# Mutating an antibody against the chaperone NapD

Our target is the chaperone NapD from Aliagarivorans: MDEFHVSSAVVYCQPPSIQALIEELTAYEGVEVHGFHPEGRLVVTVEGGERSGLVDVIEEINRLPKVLCANLVYHQYESNDHNEKEEG

Our starting binder is an antibody Fv: VH: EVQLLESGGGVVQPGGSLRLSCAASGFTFSDYGMNWVRQAPGRGLEWVSAISGDGGDTYYADSVKGRFTISRDNSKNTLYLQMNSLRAEDTAVYYCAKAKSSSPEFVGLLALAYWGQGTLVTVSS VL: DIVMTQSPLSLPVTPGEPASISCRSSQSLVDDSGVRYLDWYLQKPGQSPQLLIYLASIRASGVPDRFSGSGSGTDFTLKISRVEAEDVGVYYCMQSLQYPYTFGQGTRLEIK

In silico complex, binder last:
């Protein structure tokens, strides 16, 4: 059964790193930056066909040198079953 | 998919008024700032006005301040531009455009990622 | 208002060759966080504008990698590594640092 998954996260960084981090994040497949706060907060989405791939990408983002932390805000998917629980 | 559909354009005499509408679908309308951009025939693009997702903040180009009013009705997913005291130089195709930012709490990416097809306003005597 | 100046205004290009479009602003488009508030749009004949590049260097979704943006401060460049027939149209830069947002005059790219 194919599923479509979207996770929303807030990625924290030092303010001078915002531009460079946006460029780094958007290089990942399925990752989009939707906005930022001057205090070093980026709103991102990660989408793909499998939940485990989204978790891997978010964990990889958390390990980037410019990332202080990345917090999952919500996880959405579509399937014949009801929503799976979001990790956050 | 994001869809933006402008309407309300037409021919009007100088000094007249028109109200443009932009019907939006495919996204949570209230989360996003919206913009009007115009293009005079054979000319370049000119940003006209913007409004925040909740409608609380509005912005205008100097060329239209005091004559145009941007507004939105989030219950109807519709953006408006009230144009008063129209002049010949207001003749243009008017585009509705959605900013890229999805969050009203964050300073967003104001790049205009989605555009409607435009509606023509002609101001002539 | 921030004045945006594009050059050239007309750009005839042989298919397969590179193209370069310059955009200059009357003041810096870079904020304290290093964010570069310069976007590029393409308007193909008979179509609405479409976003190509935002924040000076980031390609919008679906934009081919032959398009690249660079620059900082007041000087920005859009490059097309190999022009294709579908790239014909008018290219605009726009600053989004402060209201009112302003566009350059446009650069008409044509196949010669």
């Amino acid at each position: 059964m194919d599923e479509f998954h979207v996770s929303s996260a807030v990625v924290y960084c030092q303010p001078p790193s915002i531009q460079a981090l946006i460029e780094e994040l958007t290089a990942y497949e399925g990752v989009e930056v939707h906005g930022f706060h001057p205090e070093g907060r980026l709103v991102v989405t990660v989408e793909g066909g499998e939940r485990s791939g989204l978790v891997d990408v978010i964990e990889e983002i958390n390990r980037l040198p410019k990332v202080l932390c990345a917090n999952l805000v919500y996880h959405q998917y579509e399937s014949n079953d009801h929503n799976e629980k979001e990790e956050g | 998919e994001v869809q933006l559909l402008e309407s309300g354009g037409g021919v009007v005499q100088p000094g007249g008024s028109l109200r443009l509408s932009c019907a939006a679908s495919g996204f949570t309308f209230s989360d996003y700032g919206m913009n009007w951009v115009r293009q005079a025939p054979g000319r370049g693009l000119e940003w006209v006005s913007a409004i925040s997702g909740d409608g609380g903040d509005t912005y205008y180009a100097d060329s239209v301040k005091g004559r145009f009013t941007i507004s939105r009705d989030n219950s109807k997913n519709t953006l408006y531009l009230q144009m008063n005291s129209l002049r010949a130089e207001d003749t243009a195709v008017y585009y509705c455009a959605k900013a890229k930012s999805s969050s009203p709490e964050f300073v967003g990416l104001l790049a205009l990622a989605y555009w409607g097809q435009g509606t023509l306003v002609t101001v002539s005597s | 208002d921030i004045v945006m100046t594009q050059s050239p205004l007309s750009l005839p290009v042989t298919p397969g060759e590179p193209a370069s479009i310059s955009c200059r602003s009357s003041q810096s488009l870079v904020d304290d966080s290093g964010v570069r508030y310069l976007d590029w749009y393409l308007q193909k004949p008979g179509q609405s504008p479409q976003l190509l590049i935002y924040l000076a260097s980031i390609r919008a979704s679906g934009v081919p990698d032959r398009f690249s943006g660079s620059g900082s401060g007041t000087d920005f460049t859009l490059k097309i590594s190999r022009v294709e027939a579908e790239d014909v149209g008018v290219y605009y830069c726009m600053q989004s640092l402060q209201y009112p947002y302003t566009f350059g005059q446009g650069t008409r790219l044509e196949i010669k």

The site spans a helical stretch from P15 to T26, strand residues E32 to H37 and V43, and the loop residue P38. The antibody's CDR-H3 lies along the strand, while CDR-L1 and CDR-L2 face the helix. Target residues carry no prefix, so H34 is a NapD histidine; antibody residues take H: or L: for heavy or light, numbered sequentially along each chain.

Nobody has measured binding here: every structure and outcome is a computer prediction. We compare each mutant with the incumbent, the best design so far, whose sequence it starts from.

## L:S33R and L:I58P

We begin with S to R at position L:33 and I to P at position L:58, a pair predicted to be harmful. L:S33 hydrogen-bonds to the backbone of P15 and rests against I18, while L:I58 covers I22 and E23. Arginine may be too long for the first spot, and proline may distort CDR-L2, but the mutant cannot be placed reliably enough to tell. We keep the starting design.

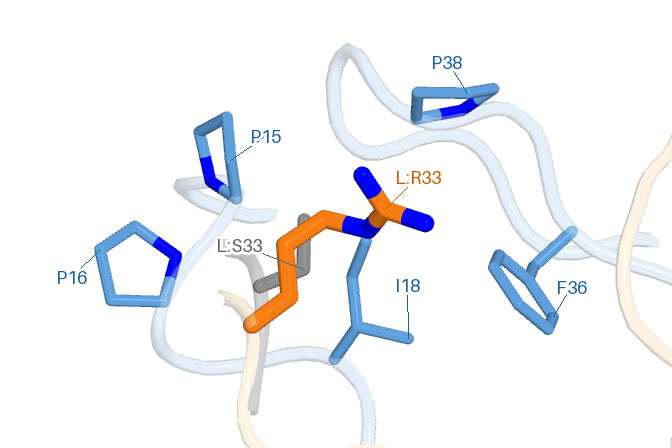
The L:S33R mutation near P15, I18 and F36, with the old side chain gray, the new one orange and target residues blue. These views use one predicted model apiece and draw its polar contacts as dashes; the text counts only contacts that most of the models share.

## H:F106S and L:L55K

Now take F to S at position H:106 with L to K at position L:55. This is predicted to be very harmful. The H:F106 ring lies against F36, H37, R41 and V43, a surface serine is too small to cover. L:L55 bonds to Q19 through its backbone, and lysine would bring a charge there. With no trustworthy pose, either could be responsible.

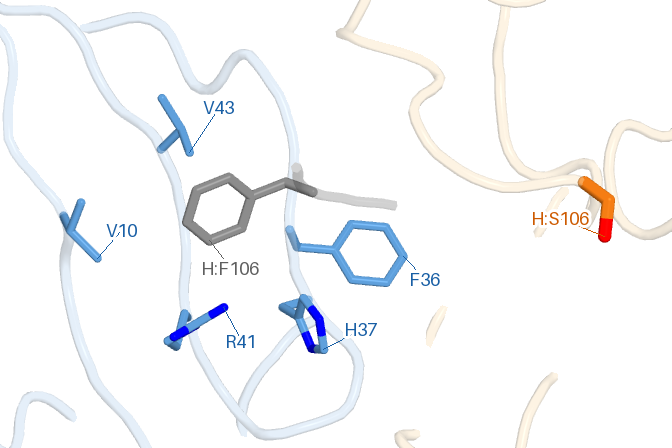
H:F106S, laid onto the earlier design's pose, near F36, H37, R41 and V43.

## L:V35I and L:L55P

V to I at position L:35, together with L to P at position L:55, is predicted to be harmful. L:V35 sits against I18 and F36, where an extra carbon might crowd it. Proline lacks an amide hydrogen and could upset the backbone bond from L:55 to Q19. Both are guesses, since the pose is uncertain.

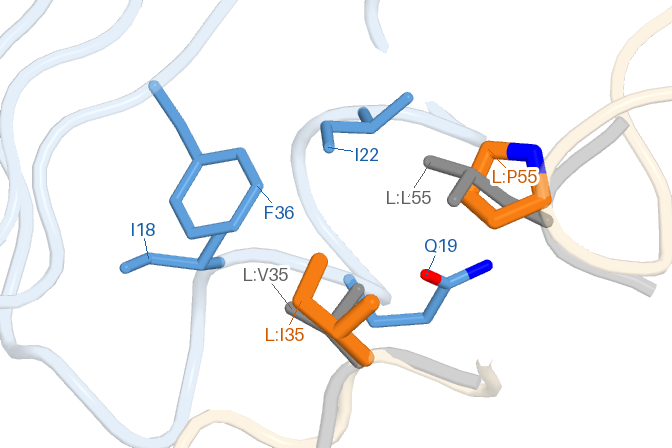
L:V35I and L:L55P beside I18, Q19, I22 and F36.

## H:S101T and H:S102Y

Next come S to T at position H:101 and S to Y at position H:102. The pair is predicted to be harmless, with no real gain. Where H:S101 only grazes H34, threonine makes a backbone-to-backbone hydrogen bond with it and contacts G35. But H:S102 rests on H34, and tyrosine merely brushes H34 and V43. Gain and loss may cancel, and the incumbent stays.

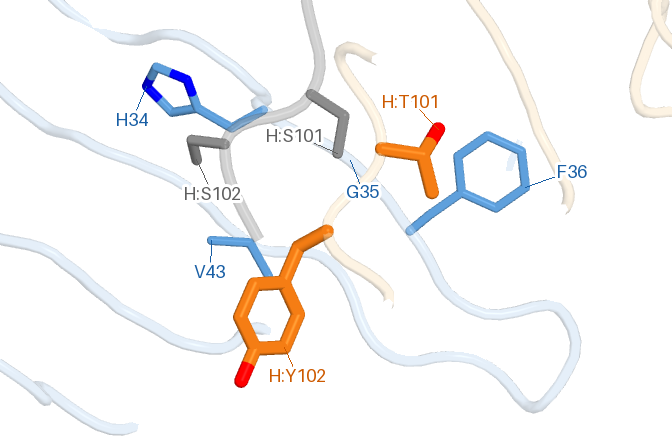
H:S101T and H:S102Y with H34, G35, F36 and V43.

## H:L109F and L:S57R

What about L to F at position H:109 and S to R at position L:57? These are predicted to be helpful. Phenylalanine keeps leucine's contacts along V33 to F36 and also reaches I22, spanning strand and helix. Arginine replaces a hydrogen bond to the acidic E23 with a salt bridge and packs against it too. Both are plausible contributors.

Nearby, H:S101 settles onto H34, H:F106 shifts from F36 to H34, H:V107 shifts from P38 to F36, and L:V35 leaves I18. This mutant becomes the incumbent, and both mutations go forward.

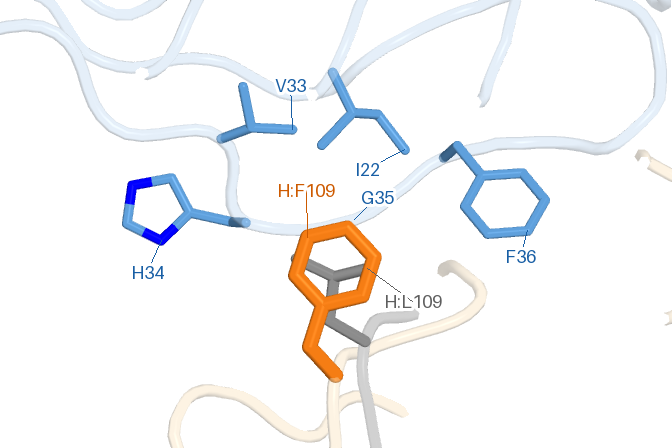
H:L109F against I22 and V33 through F36.

## H:F109D and L:Y54H

F to D at position H:109, paired with Y to H at position L:54, is predicted to be severely harmful. Of the ring's whole footprint, aspartate retains only F36, and a charge probably suits this largely nonpolar patch poorly. The framework residue L:Y54 just brushes T26; histidine makes no lasting contact. I suspect H:109, though the pair cannot prove it.

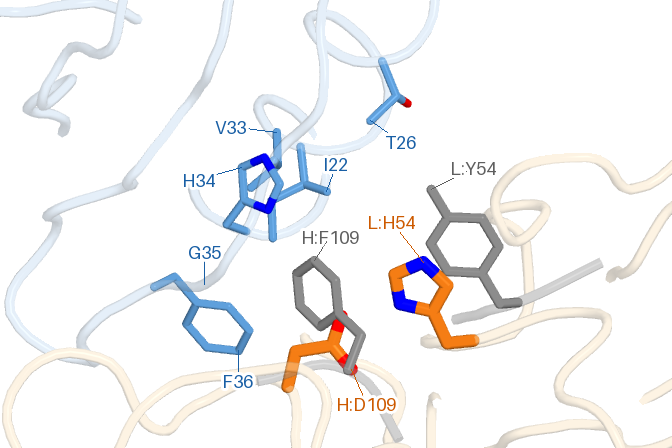
H:F109D and L:Y54H with I22, T26 and V33 through F36.

## H:V107S and L:V35H

Here we have V to S at position H:107 and V to H at position L:35, predicted to be very harmful. Both valines touch F36, and H:V107 also pairs with its backbone. Serine could keep that bond in principle, but both replacements put polar groups beside an aromatic ring. That remains an inference, because no dependable pose emerges.

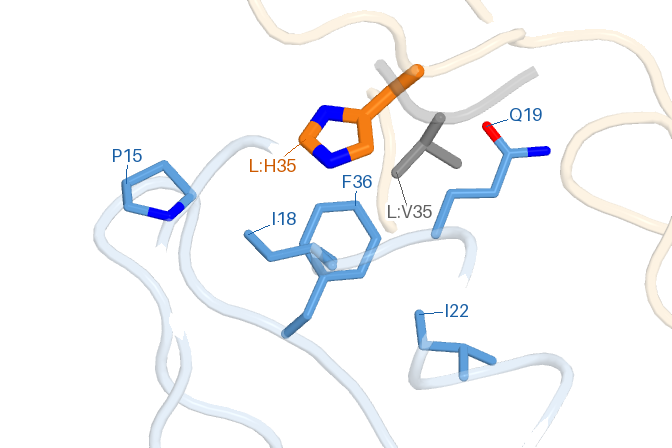
L:V35H near I18, Q19, I22 and F36.

## L:V35Y and L:Y37D

A strongly harmful effect is predicted for V to Y at position L:35 with Y to D at position L:37. L:V35 leans on F36, and L:Y37 lightly touches it. We are adding bulk and a charge around the same ring, which may be the trouble, although the mutant's placement is unresolved.

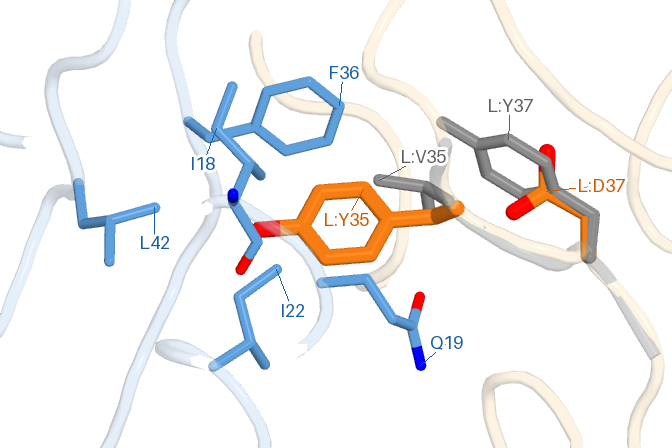
L:V35Y and L:Y37D, laid onto the earlier design's pose, near I18, I22 and F36.

## L:V35M and L:Y54E

V to M at position L:35 and Y to E at position L:54 are predicted to be very harmful, again without a credible pose. Methionine is nonpolar but longer than the valine on F36; glutamate puts a charge where tyrosine skims T26. All the replacements at L:35 so far are larger than valine, hinting at limited room, but each has come with another mutation.

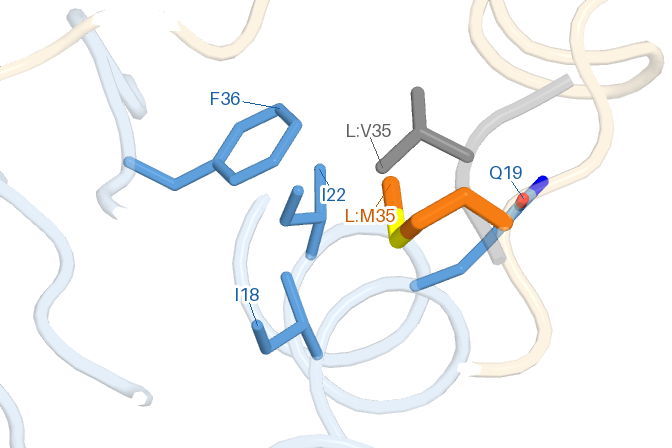
L:V35M beside I18, Q19, I22 and F36.

## H:F106H and L:I58F

Consider F to H at position H:106 with I to F at position L:58. The prediction is that they are very harmful. H:F106 now covers H34, G35, H37 and V43, and L:I58 lies over I22, E23 and T26. Histidine may be too polar for one patch, or phenylalanine too bulky for the other; the uncertain pose leaves this open.

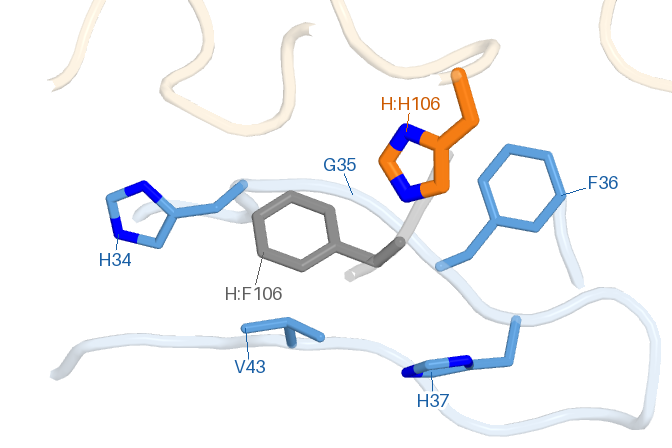
H:F106H, laid onto the earlier design's pose, near H34, G35, H37 and V43.

## H:V107F and H:F109V

Suppose we exchange two residues: V to F at position H:107 and F to V at position H:109. The exchange is predicted to be harmful. H:F107 contacts F36 and H37 but loses valine's backbone bond to F36. H:V109 loses steady contact altogether, apparently too short to reach. So being hydrophobic seems insufficient; size has to match the spot.

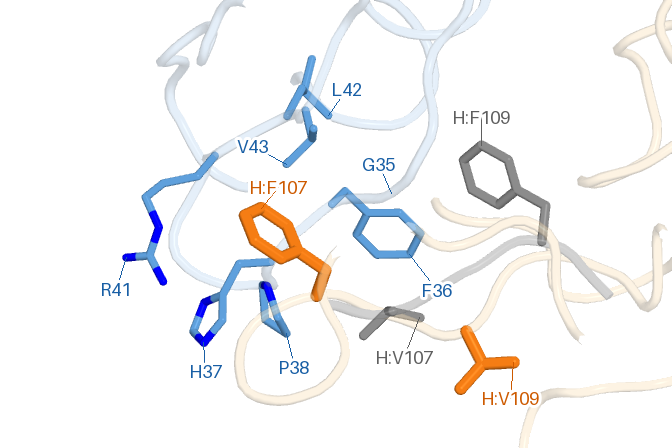
H:V107F and H:F109V with F36, H37, P38 and V43.

## L:R36T and L:I58T

R to T at position L:36, along with I to T at position L:58, is predicted to be very harmful. L:T36 keeps the backbone bond to Q19 but no longer packs against it. L:T58 only skims I22, E23 and T26, which isoleucine covers. Shorter side chains seem to loosen the hold on the helix. H:S101 also loses H34, although H:S102 gains a backbone bond there.

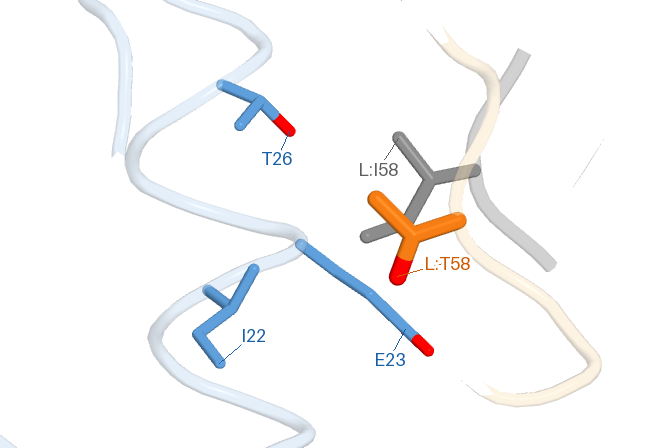
L:I58T beside I22, E23 and T26.

## H:K100Y and L:R36L

We turn to K to Y at position H:100 and R to L at position L:36, which are predicted to be helpful. H:K100, salt-bridged to E32 at the start, hardly touches it in the incumbent. Tyrosine both hydrogen-bonds to E32 and packs against it. Leucine preserves arginine's backbone bond and packing with Q19, suggesting that L:36 needs reach more than charge. The new contacts point toward tyrosine, though neither mutation is tested alone. Both enter the new incumbent.

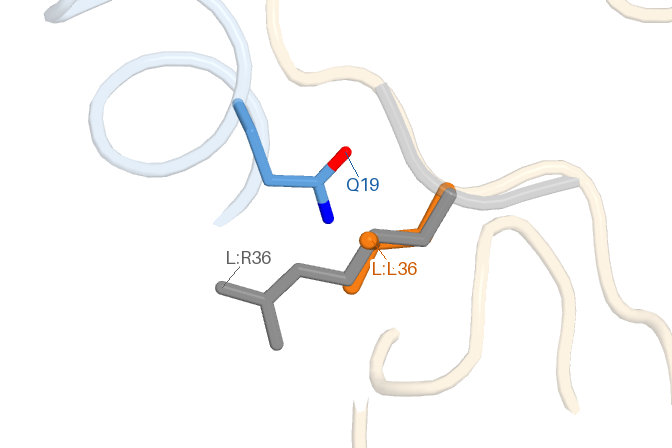
L:R36L next to Q19.

## H:F106N and L:Y37F

For F to N at position H:106 with Y to F at position L:37, the predicted effect is very harmful. Asparagine contacts F36 and hydrogen-bonds to R41, but gives up H34, G35, H37 and V43. L:F37 meets F36 more fully than tyrosine does, yet H:Y100 loses E32 and H:E105 loses its backbone bond to H37. As with serine and histidine at H:106, a polar residue seems a poor substitute for phenylalanine.

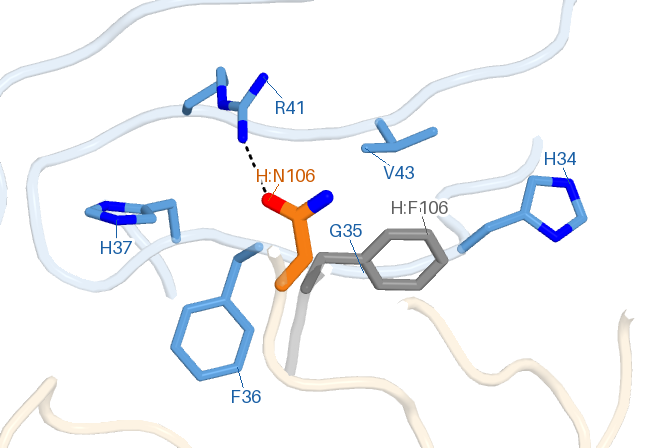
H:F106N among H34, F36, H37, R41 and V43.

## H:S101H and L:S33I

S to H at position H:101 and S to I at position L:33 are predicted to be harmful. H:S101 rests on H34 and hydrogen-bonds to its backbone; histidine does neither. L:I33 contacts P15 and P38 in place of F36, and the H:Y100 bond to E32 disappears. Since threonine was tolerated at H:101, a small hydroxyl side chain may be what fits.

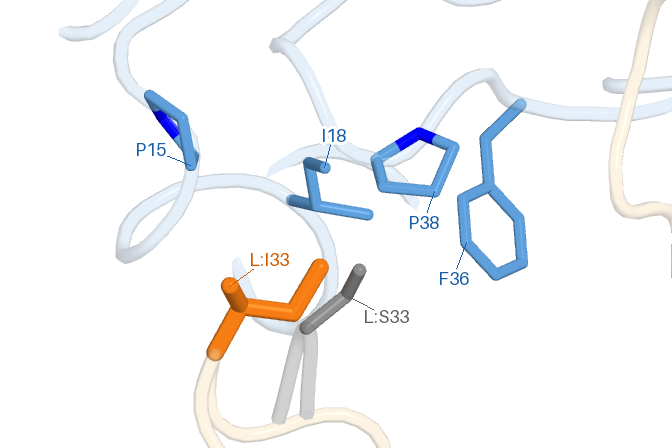
L:S33I near P15, I18, F36 and P38.

## L:S96T and L:Y101L

Moving to CDR-L3, we try S to T at position L:96 and Y to L at position L:101. The pair is predicted to be helpful. Neither position holds a steady contact with NapD, before or after, so the contacts do not explain this result. An indirect effect on loop shape is possible. We carry both forward in the new incumbent.

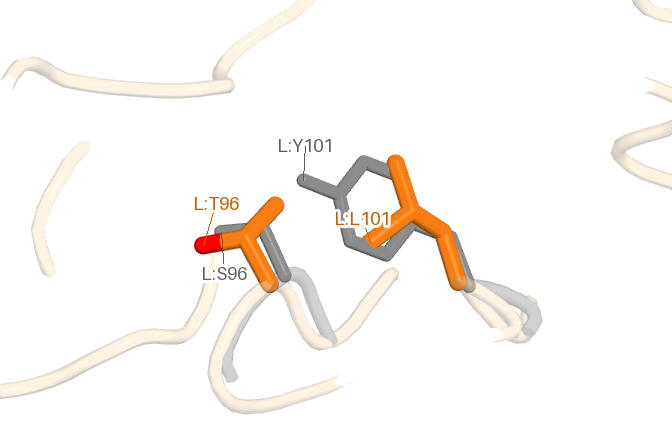
L:S96T and L:Y101L, with no target residue close enough to draw.

## H:G55E and H:A113S

G to E at position H:55 and A to S at position H:113 are predicted to be harmless but no improvement. These CDR-H2 and CDR-H3 positions make no sustained target contact in either form, which may be why added charge and polarity matter little. The incumbent stands.

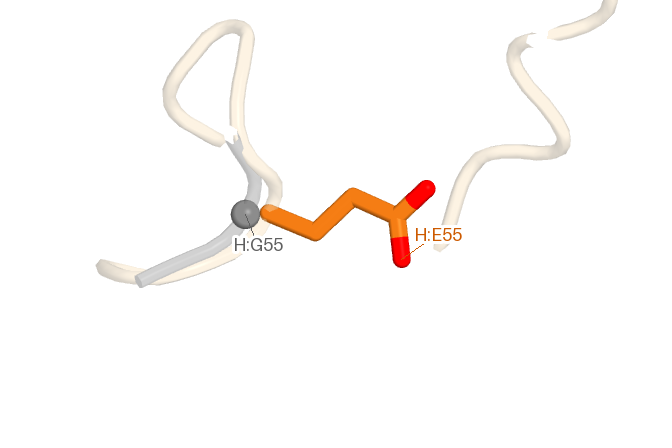
H:G55E, with no target residue near enough to show.

## H:D31F and H:G53A

With D to F at position H:31 and G to A at position H:53, the prediction is essentially no change. Neither the old nor the new residues in CDR-H1 and CDR-H2 engage NapD steadily, so the added ring apparently finds nothing to cover. We keep the incumbent.

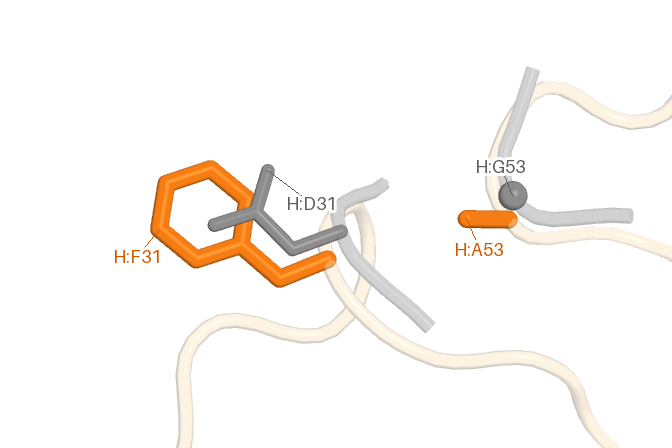
H:D31F and H:G53A, with no target residue within drawing range.

## The resulting design

Our best design combines H:K100Y, H:L109F, L:R36L, L:S57R, L:S96T and L:Y101L. It is predicted to be far better than the start, and its interface is modelled with confidence.

Here is its sequence: VH: EVQLLESGGGVVQPGGSLRLSCAASGFTFSDYGMNWVRQAPGRGLEWVSAISGDGGDTYYADSVKGRFTISRDNSKNTLYLQMNSLRAEDTAVYYCAKAYSSSPEFVGFLALAYWGQGTLVTVSS VL: DIVMTQSPLSLPVTPGEPASISCRSSQSLVDDSGVLYLDWYLQKPGQSPQLLIYLARIRASGVPDRFSGSGSGTDFTLKISRVEAEDVGVYYCMQTLQYPLTFGQGTRLEIK

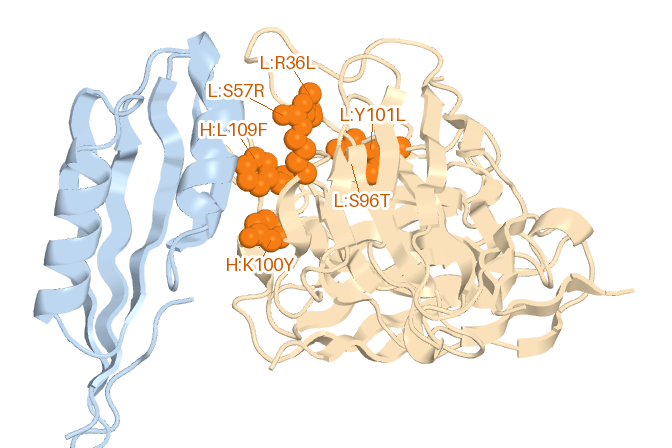
The whole final complex, with the target pale blue, the binder pale orange and side chains that differ from the start as orange spheres.

## What NapD wants from a binder

Remember that mutations came in pairs, so preferences at single positions are inferred. Along the strand, the predictions favor phenylalanine at H:109, spanning I22 and V33 to F36, and another at H:106, over H34, G35 and V43. They favor valine at H:107, paired with the F36 backbone, a small hydroxyl residue at H:101 for H34, and tyrosine at H:100 for E32.

On the light chain, they favor small residues beside F36: serine at L:33 and valine at L:35. Along the helix, they favor leucines at L:36 and L:55 with backbones bonded to Q19, arginine at L:57 for E23, and isoleucine at L:58 over I22 and E23. L:T96 and L:L101 are favored together, for reasons we cannot see.

The predictions argue against polar or small residues at H:106 and H:109, extra bulk at L:35, proline at L:55 or L:58, and acidic replacements for L:Y37 or L:Y54. Overall, they favor well-fitted nonpolar cover between I22 and F36, with polar partners for E23 and E32 at its edges.